User: The target is a signal transduction histidine kinase from Conexibacter, possibly a single domain of it.

Target sequence: MTTFAADHDTDRQLRELDDRMRTAWEDYRSSISELAGPEYEDAELISWERLQHELHELDTERQRLVGAAAGDAGGNTSV

Starting minibinder: SNLKNLSKKERKEERKKLKEEAERMLFVLRYLRDKVKSGGISEEEMEEFLEANRPRAELFGIDVDEYTLEEIIEILEEIVAAN

Predicted complex (target, then binder):
């Protein structure tokens, strides 16, 4: 039975995901800050793709955390 | 380039690109909205991100100063639905 304290640990993990998301957005913003023209276009494309990838991973992990908390009574992901 | 000057096939391809970019932007902005709502991102951080994203919003004719984040999301959703 794995139903204990997932709420507290899940809450911590969600805050860690928020920190990673904040970092991802700050990285995007800073990467294109004060750039213009071709330099902006190159940096923005790379940074946008990196942001998209990171936010997608964070969303997947967030859904996993929320789903695991909601589904503790029904199953587990150990298999 | 202007859509009027493109062939029918080229205009369809540009609409597909526009839809794909709108979907990518929606994913980011929905995440941003959810985090602002939950307190994971401050209003100031939201505004800094929207300002950094201004050139992408301009691809859709969206002035980030005229609209709230939720309104920008709604505009992009309409673009996706139309294309």
């Amino acid at each position: 039975m794995t139903t204990f304290a997932a709420d507290h640990d899940t809450d911590r993990q969600l805050r860690e995901l928020d920190d990673r998301m904040r970092t991802a957005w700050e990285d995007y913003r800073s990467s294109i800050s004060e750039l213009a023209g071709p330099e902006y276009e190159d940096a923005e494309l790379i940074s946008w793709e990196r942001l998209q990838h990171e936010l997608h991973e964070l969303d997947t992990e967030r859904q996993r955390l929320v789903g695991a908390a909601a589904g503790d009574a029904g199953g587990n992901t150990s298999v | 380039s202007n859509l009027k000057n493109l062939s029918k096939k080229e205009r369809k391809e540009e609409r597909k690109k526009l839809k794909e970019e709108a979907e990518r932007m929606l994913f980011v902005l929905r995440y941003l909205r959810d985090k602002v709502k939950s307190g994971g991102i401050s209003e100031e951080e939201m505004e800094e991100f929207l300002e950094a994203n201004r050139p992408r919003a301009e691809l859709f004719g969206i002035d980030v100063d005229e609209y709230t984040l939720e309104e920008i999301i709604e505009i992009l959703e309409e673009i996706v639905a139309a294309n």

All structures and binding outcomes here are computed predictions, not experimental measurements.

Does the mutant with binder swaps R24A and I41M have better predicted binding than the start, our reference?

Reply: No, predicted binding declines. Binder position 24 in helix 1 loses a long, charged side chain, and loop position 41 gains a more flexible one. Neither design can be placed reliably on the target, so contacts cannot explain the decline.

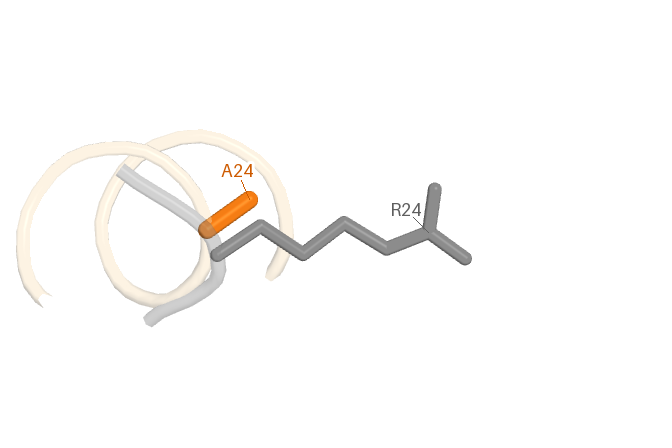
R24A is shown with the old binder overlaid on the new pose, the old side chain gray and the new orange; target residues, blue when drawn, are out of range. Here and below, any dashes link polar atoms that lie close in one sampled model; the description keeps to bonds found in a majority of the models.

User: If R56M is the only difference from the reference, does modelled binding stay the same?

Reply: No, it decreases. Methionine removes a positive charge from the binder's helix 2, but with both poses uncertain, no target partner can be assigned to that charge.

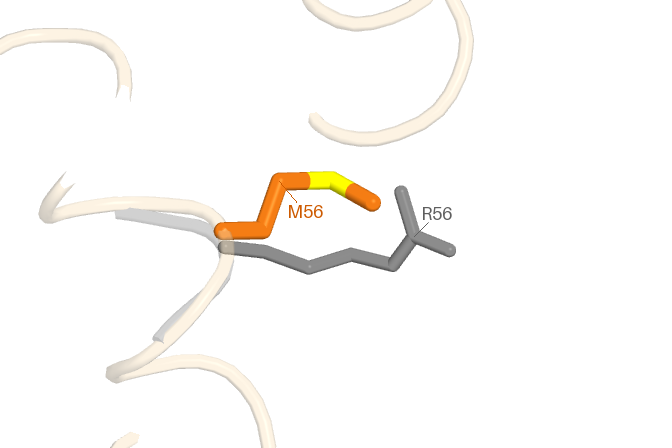
R56M is shown with the old binder overlaid on the new pose and no target residue nearby.

User: Would A52Y with R56W count as affinity-maturing in the predictions?

Reply: No, the pair erodes predicted affinity. It adds two bulky aromatics to the binder's helix 2 without settling how the binder sits, and their separate effects are unknown.

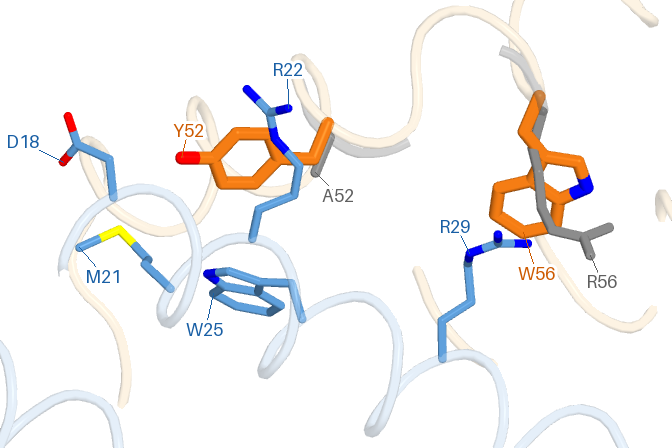
A52Y and R56W appear with target D18, M21, R22, W25 and R29, the old binder overlaid on the new pose.

User: Is the R56F mutant expected to bind worse than the reference?

Reply: Yes, it is predicted to be worse. A rigid, nonpolar ring replaces the binder's flexible arginine, and there are no dependable contacts to compare.

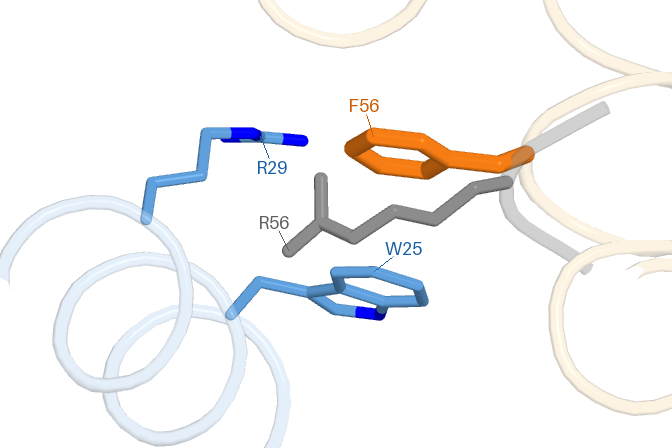
R56F appears with target W25 and R29, the old binder overlaid on the new pose.

User: Compared with the reference, does F27Y with I41K improve predicted binding?

Reply: No, it declines. The binder gains a hydroxyl in helix 1 and a charge in the loop. Lost hydrophobic character may matter, but the placement is too uncertain to tell.

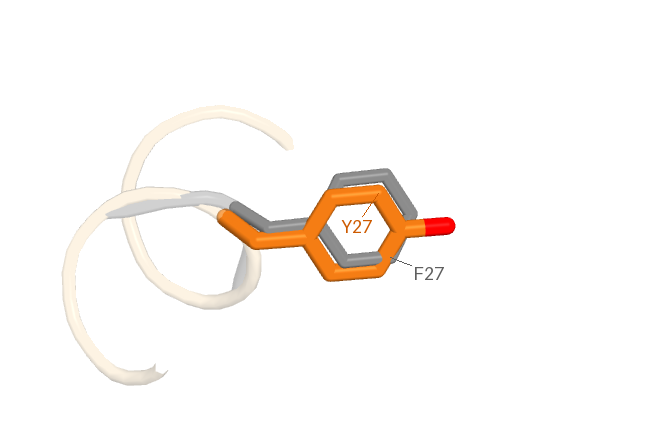
F27Y is shown with the old binder overlaid on the new pose and no target residue in range.

User: With only G40D and I41W changed, does modelled binding remain the same?

Reply: Yes, about the same, so the start remains the reference. Unlike the start, this mutant has a pose that can be interpreted. Binder W41 lies against target M21 and R22, while binder D40 sits near target D18, another negative charge. Added packing and repulsion may offset each other.

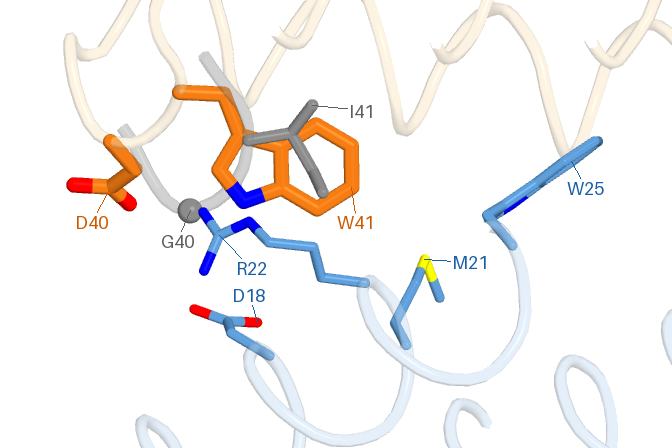
G40D and I41W appear with target D18, M21, R22 and W25.

User: Is R56K predicted to mature affinity?

Reply: No, it erodes computed affinity. Lysine keeps the positive charge, which suggests that charge alone cannot stand in for the binder's arginine, though neither pose is trustworthy enough to show why.

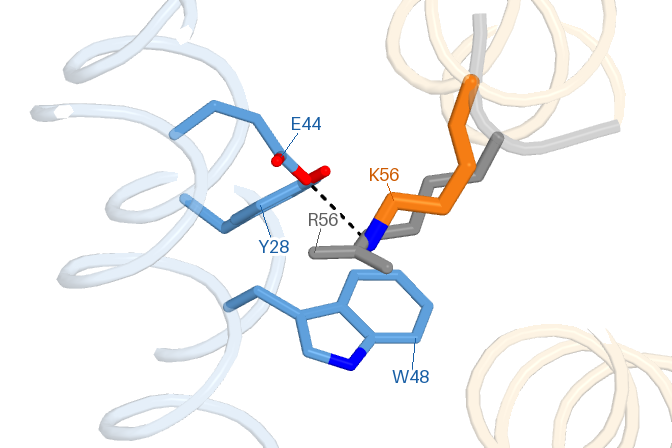
R56K appears with target Y28, E44 and W48.

User: Is the mutant with L32N and F49M a worse binder in the predictions?

Reply: Yes, it is worse. The binder trades a helix 1 leucine for a polar residue less suited to helices and loses a ring from helix 2. Its position on the target stays unresolved, as does the cause.

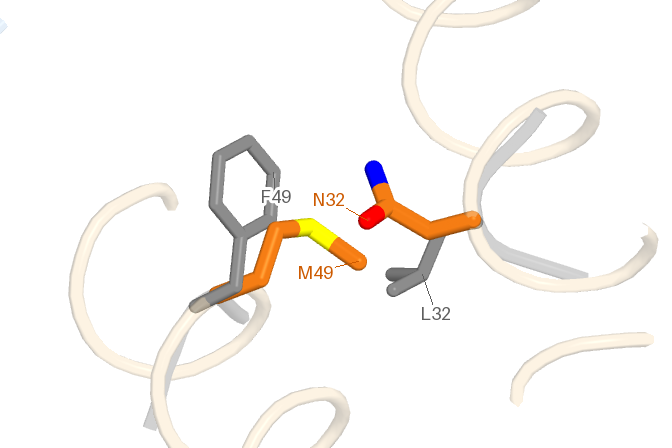
L32N and F49M are shown with the old binder overlaid on the new pose and no target residue nearby.

User: Does R56I improve predicted binding over the reference?

Reply: No, it declines, again without reliable contacts to explain it. Isoleucine joins methionine, phenylalanine and lysine in falling short of arginine at binder position 56.

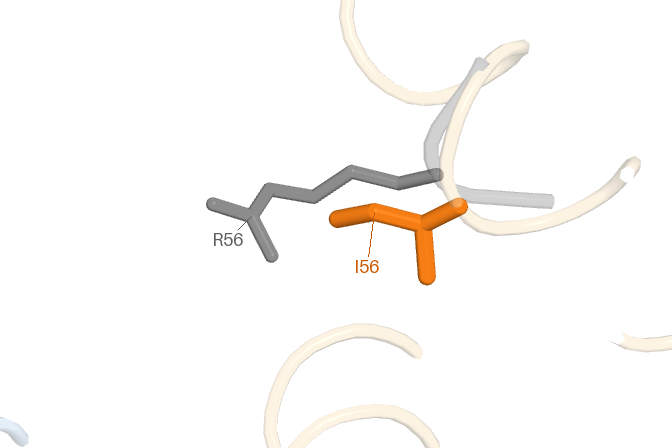
R56I is shown with the old binder overlaid on the new pose and no target residue close enough to draw.

User: If V28F and E48A are the only differences, is binding expected to hold steady?

Reply: No, it is expected to decrease. The binder gains bulk in helix 1 and loses a negative charge in helix 2. Without a credible pose, either could be responsible.

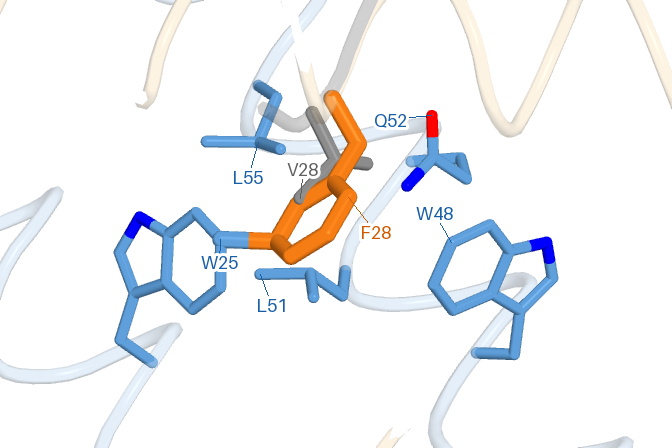
V28F appears with target W25, W48, L51, Q52 and L55.

User: Would R24G be an affinity-maturing swap in the model?

Reply: Yes, it matures predicted affinity, and this mutant becomes the reference. The binder now adopts a defined pose, with its G24 just grazing target W48 and Q52. Since glycine offers so little contact, the benefit plausibly comes from making room for helix 1 to approach. The earlier mutant with alanine here fares worse, so even a methyl group may be too much, but its accompanying I41M leaves that open.

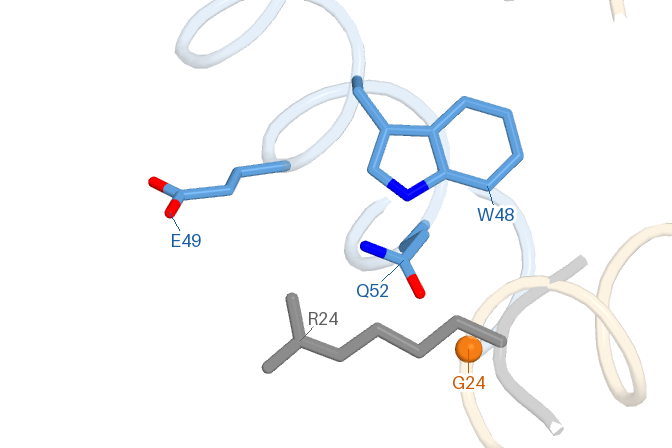
R24G appears with target W48, E49 and Q52.

User: Does adding F49Y and N53L make predicted binding worse?

Reply: No, it makes it better, and both swaps join R24G in the reference. In helix 2, binder Y49 rests against target W25, as the phenylalanine does. Binder N53 contacts target W48, whereas L53 reaches both W25 and W48. A nonpolar, helix-friendly leucine should suit those tryptophans, though the gain belongs to the pair because neither swap appears alone.

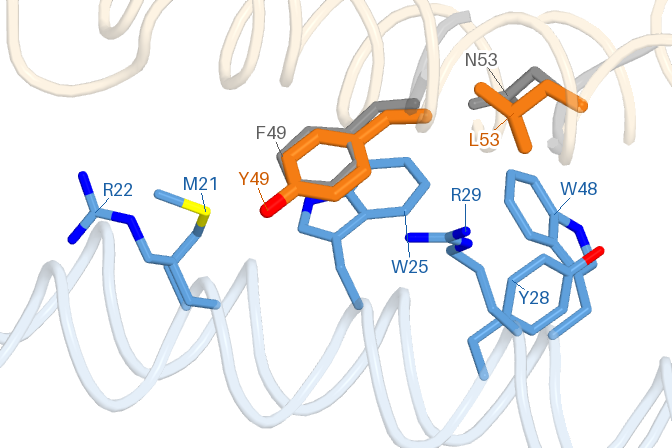
F49Y and N53L appear with target M21, R22, W25, Y28, R29 and W48.

User: Against this reference, does F27E improve modelled binding?

Reply: No, it declines. Binder F27, in helix 1, lies across target L55, H56 and D59. Glutamate exchanges that packing for a hydrogen bond to target H56, which apparently does not repay the loss of the ring's broad surface.

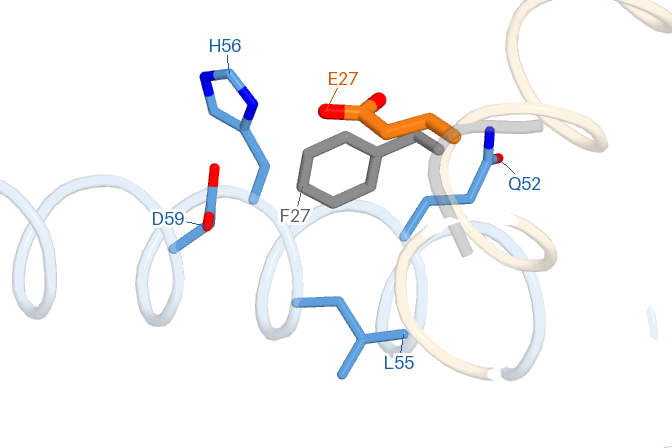
F27E appears with target Q52, L55, H56 and D59.

User: With F27E and G40E together, does predicted binding match the reference?

Reply: No, it decreases sharply. Binder E27 touches and hydrogen-bonds to target H56 but loses the ring's contacts with L55 and D59. Binder E40 keeps the glycine's backbone hydrogen bond to target R22, yet presses a negative charge against target D18. The drop exceeds that of F27E alone, suggesting an added cost from G40E, probably through repulsion.

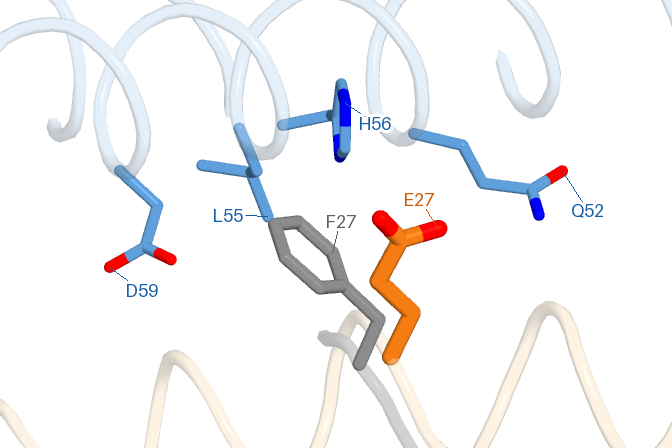
The F27E swap of this pair appears with target Q52, L55, H56 and D59.

User: Do F27Q and G40N together mature computed affinity?

Reply: No, they erode it severely. Binder Q27 replaces the ring's packing with a hydrogen bond to the backbone of target Q52. Binder N40 retains the backbone bond to target R22 and also meets target D18, hydrogen-bonding to it. The new polar bonds seem a poor trade for the ring, the loop glycine's flexibility, or both.

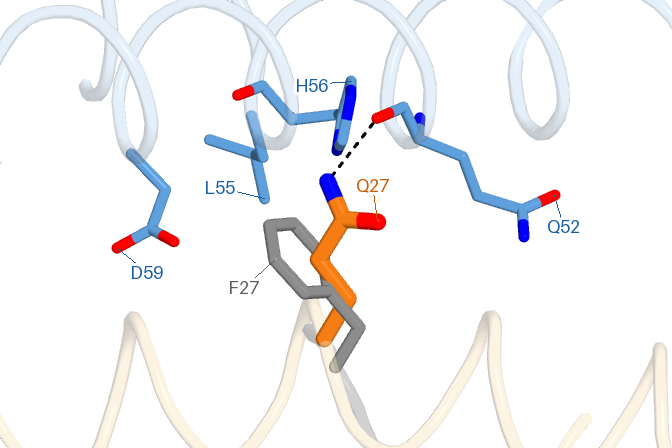
F27Q appears with target Q52, L55, H56 and D59.

User: Is the F27K mutant predicted to bind worse than the reference?

Reply: Yes, far worse. Lysine could in principle pair with target D59, but the binder no longer has a dependable pose. This suggests that the ring's fit against target L55, H56 and D59 helps anchor it.

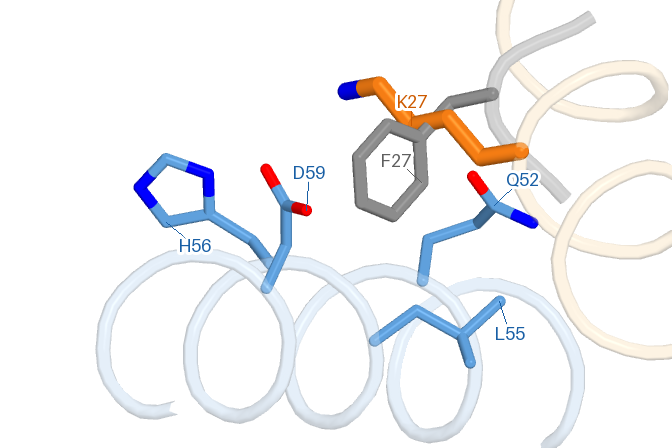
F27K appears with target Q52, L55, H56 and D59.

User: Does P55G improve predicted binding relative to the reference?

Reply: Yes, it improves greatly, and the swap enters the reference. Binder P55 has no consistent target contact, and G55 only brushes target Y40. Nearby, however, binder L53 gains contact with target Y28. Proline lacks a backbone amide hydrogen and can distort a helix, so removing it may let helix 2 seat better. Whether glycine itself is needed is unknown.

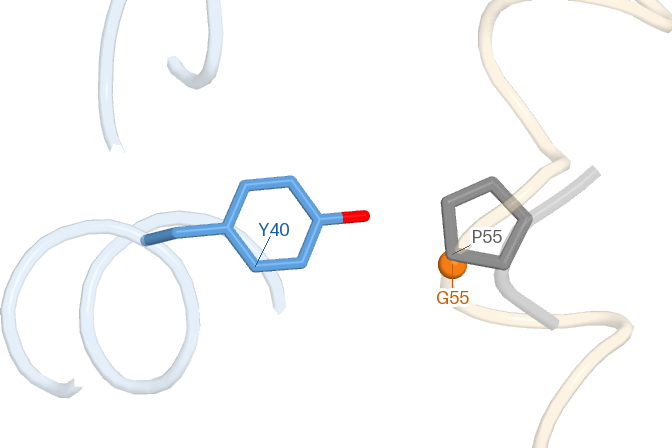
P55G appears with target Y40.

User: If F27L is the only difference from that reference, does modelled binding stay the same?

Reply: No, it decreases, so the binder keeps F27. Leucine only skims target Q52 and H56, where phenylalanine covers L55, H56 and D59. Binder V28 picks up contact with target Q52, apparently too little to compensate. Hydrophobicity alone seems insufficient without the ring's size and flat shape.

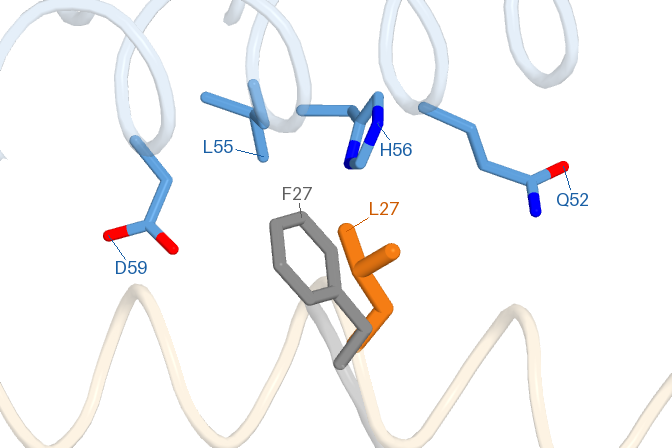
F27L appears with target Q52, L55, H56 and D59.

User: Which design comes out best overall?

Reply: The one carrying R24G, F49Y, N53L and P55G. It is predicted to bind far better than the start, with a confidently modelled interface.

Final sequence: SNLKNLSKKERKEERKKLKEEAEGMLFVLRYLRDKVKSGGISEEEMEEYLEALRGRAELFGIDVDEYTLEEIIEILEEIVAAN

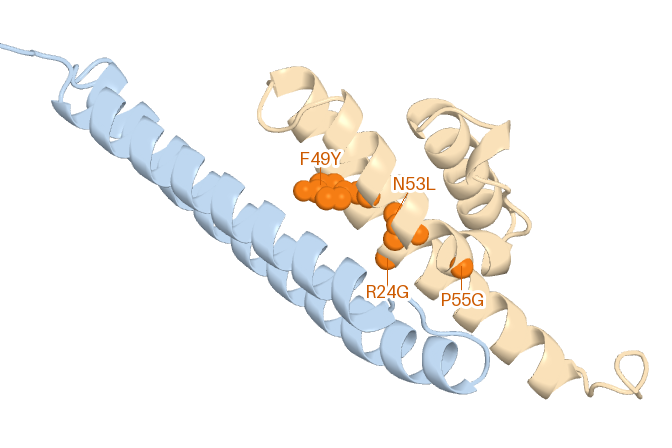
The whole final complex shows the target in pale blue and the binder in pale orange, with orange spheres for side chains that differ from the start.

User: What does this target want from a binder?

Reply: The predictions favor nonpolar and aromatic side chains covering the target's helical surface around M21, W25, Y28, W48 and L55. In helix 1, binder F27 spans target L55, H56 and D59, and every mutant replacing it fares worse. Binder M25 meets target W48, binder V28 meets target W25, W48 and L55, and binder Y31 covers target M21, L55, L58 and D59. The binder's loop adds I41 against target M21.

In helix 2, binder L53 bridges target W25, Y28 and W48. Binder Y49 lies against target W25 and R29, and the small binder A52 fits by target Y28 and R29.

Complementary charges accompany this packing, with salt bridges from binder K35, E45, E48 and R56 to target D18, R22, R29 and E44, respectively. Binder R56 also leans on target W48, a double role that may explain why its replacements fall short, although those comparisons use the uncertainly placed start. Most other contact positions are never varied alone, so their preferences are inferred from the modelled structure.

The predictions also favor glycine at binder position 24, where space seems tight, and over proline at 55, along with keeping G40, whose backbone bonds to target R22. They argue against charged, polar or smaller residues at binder position 27, an acidic side chain beside target D18, and giving up broad packing for an isolated hydrogen bond.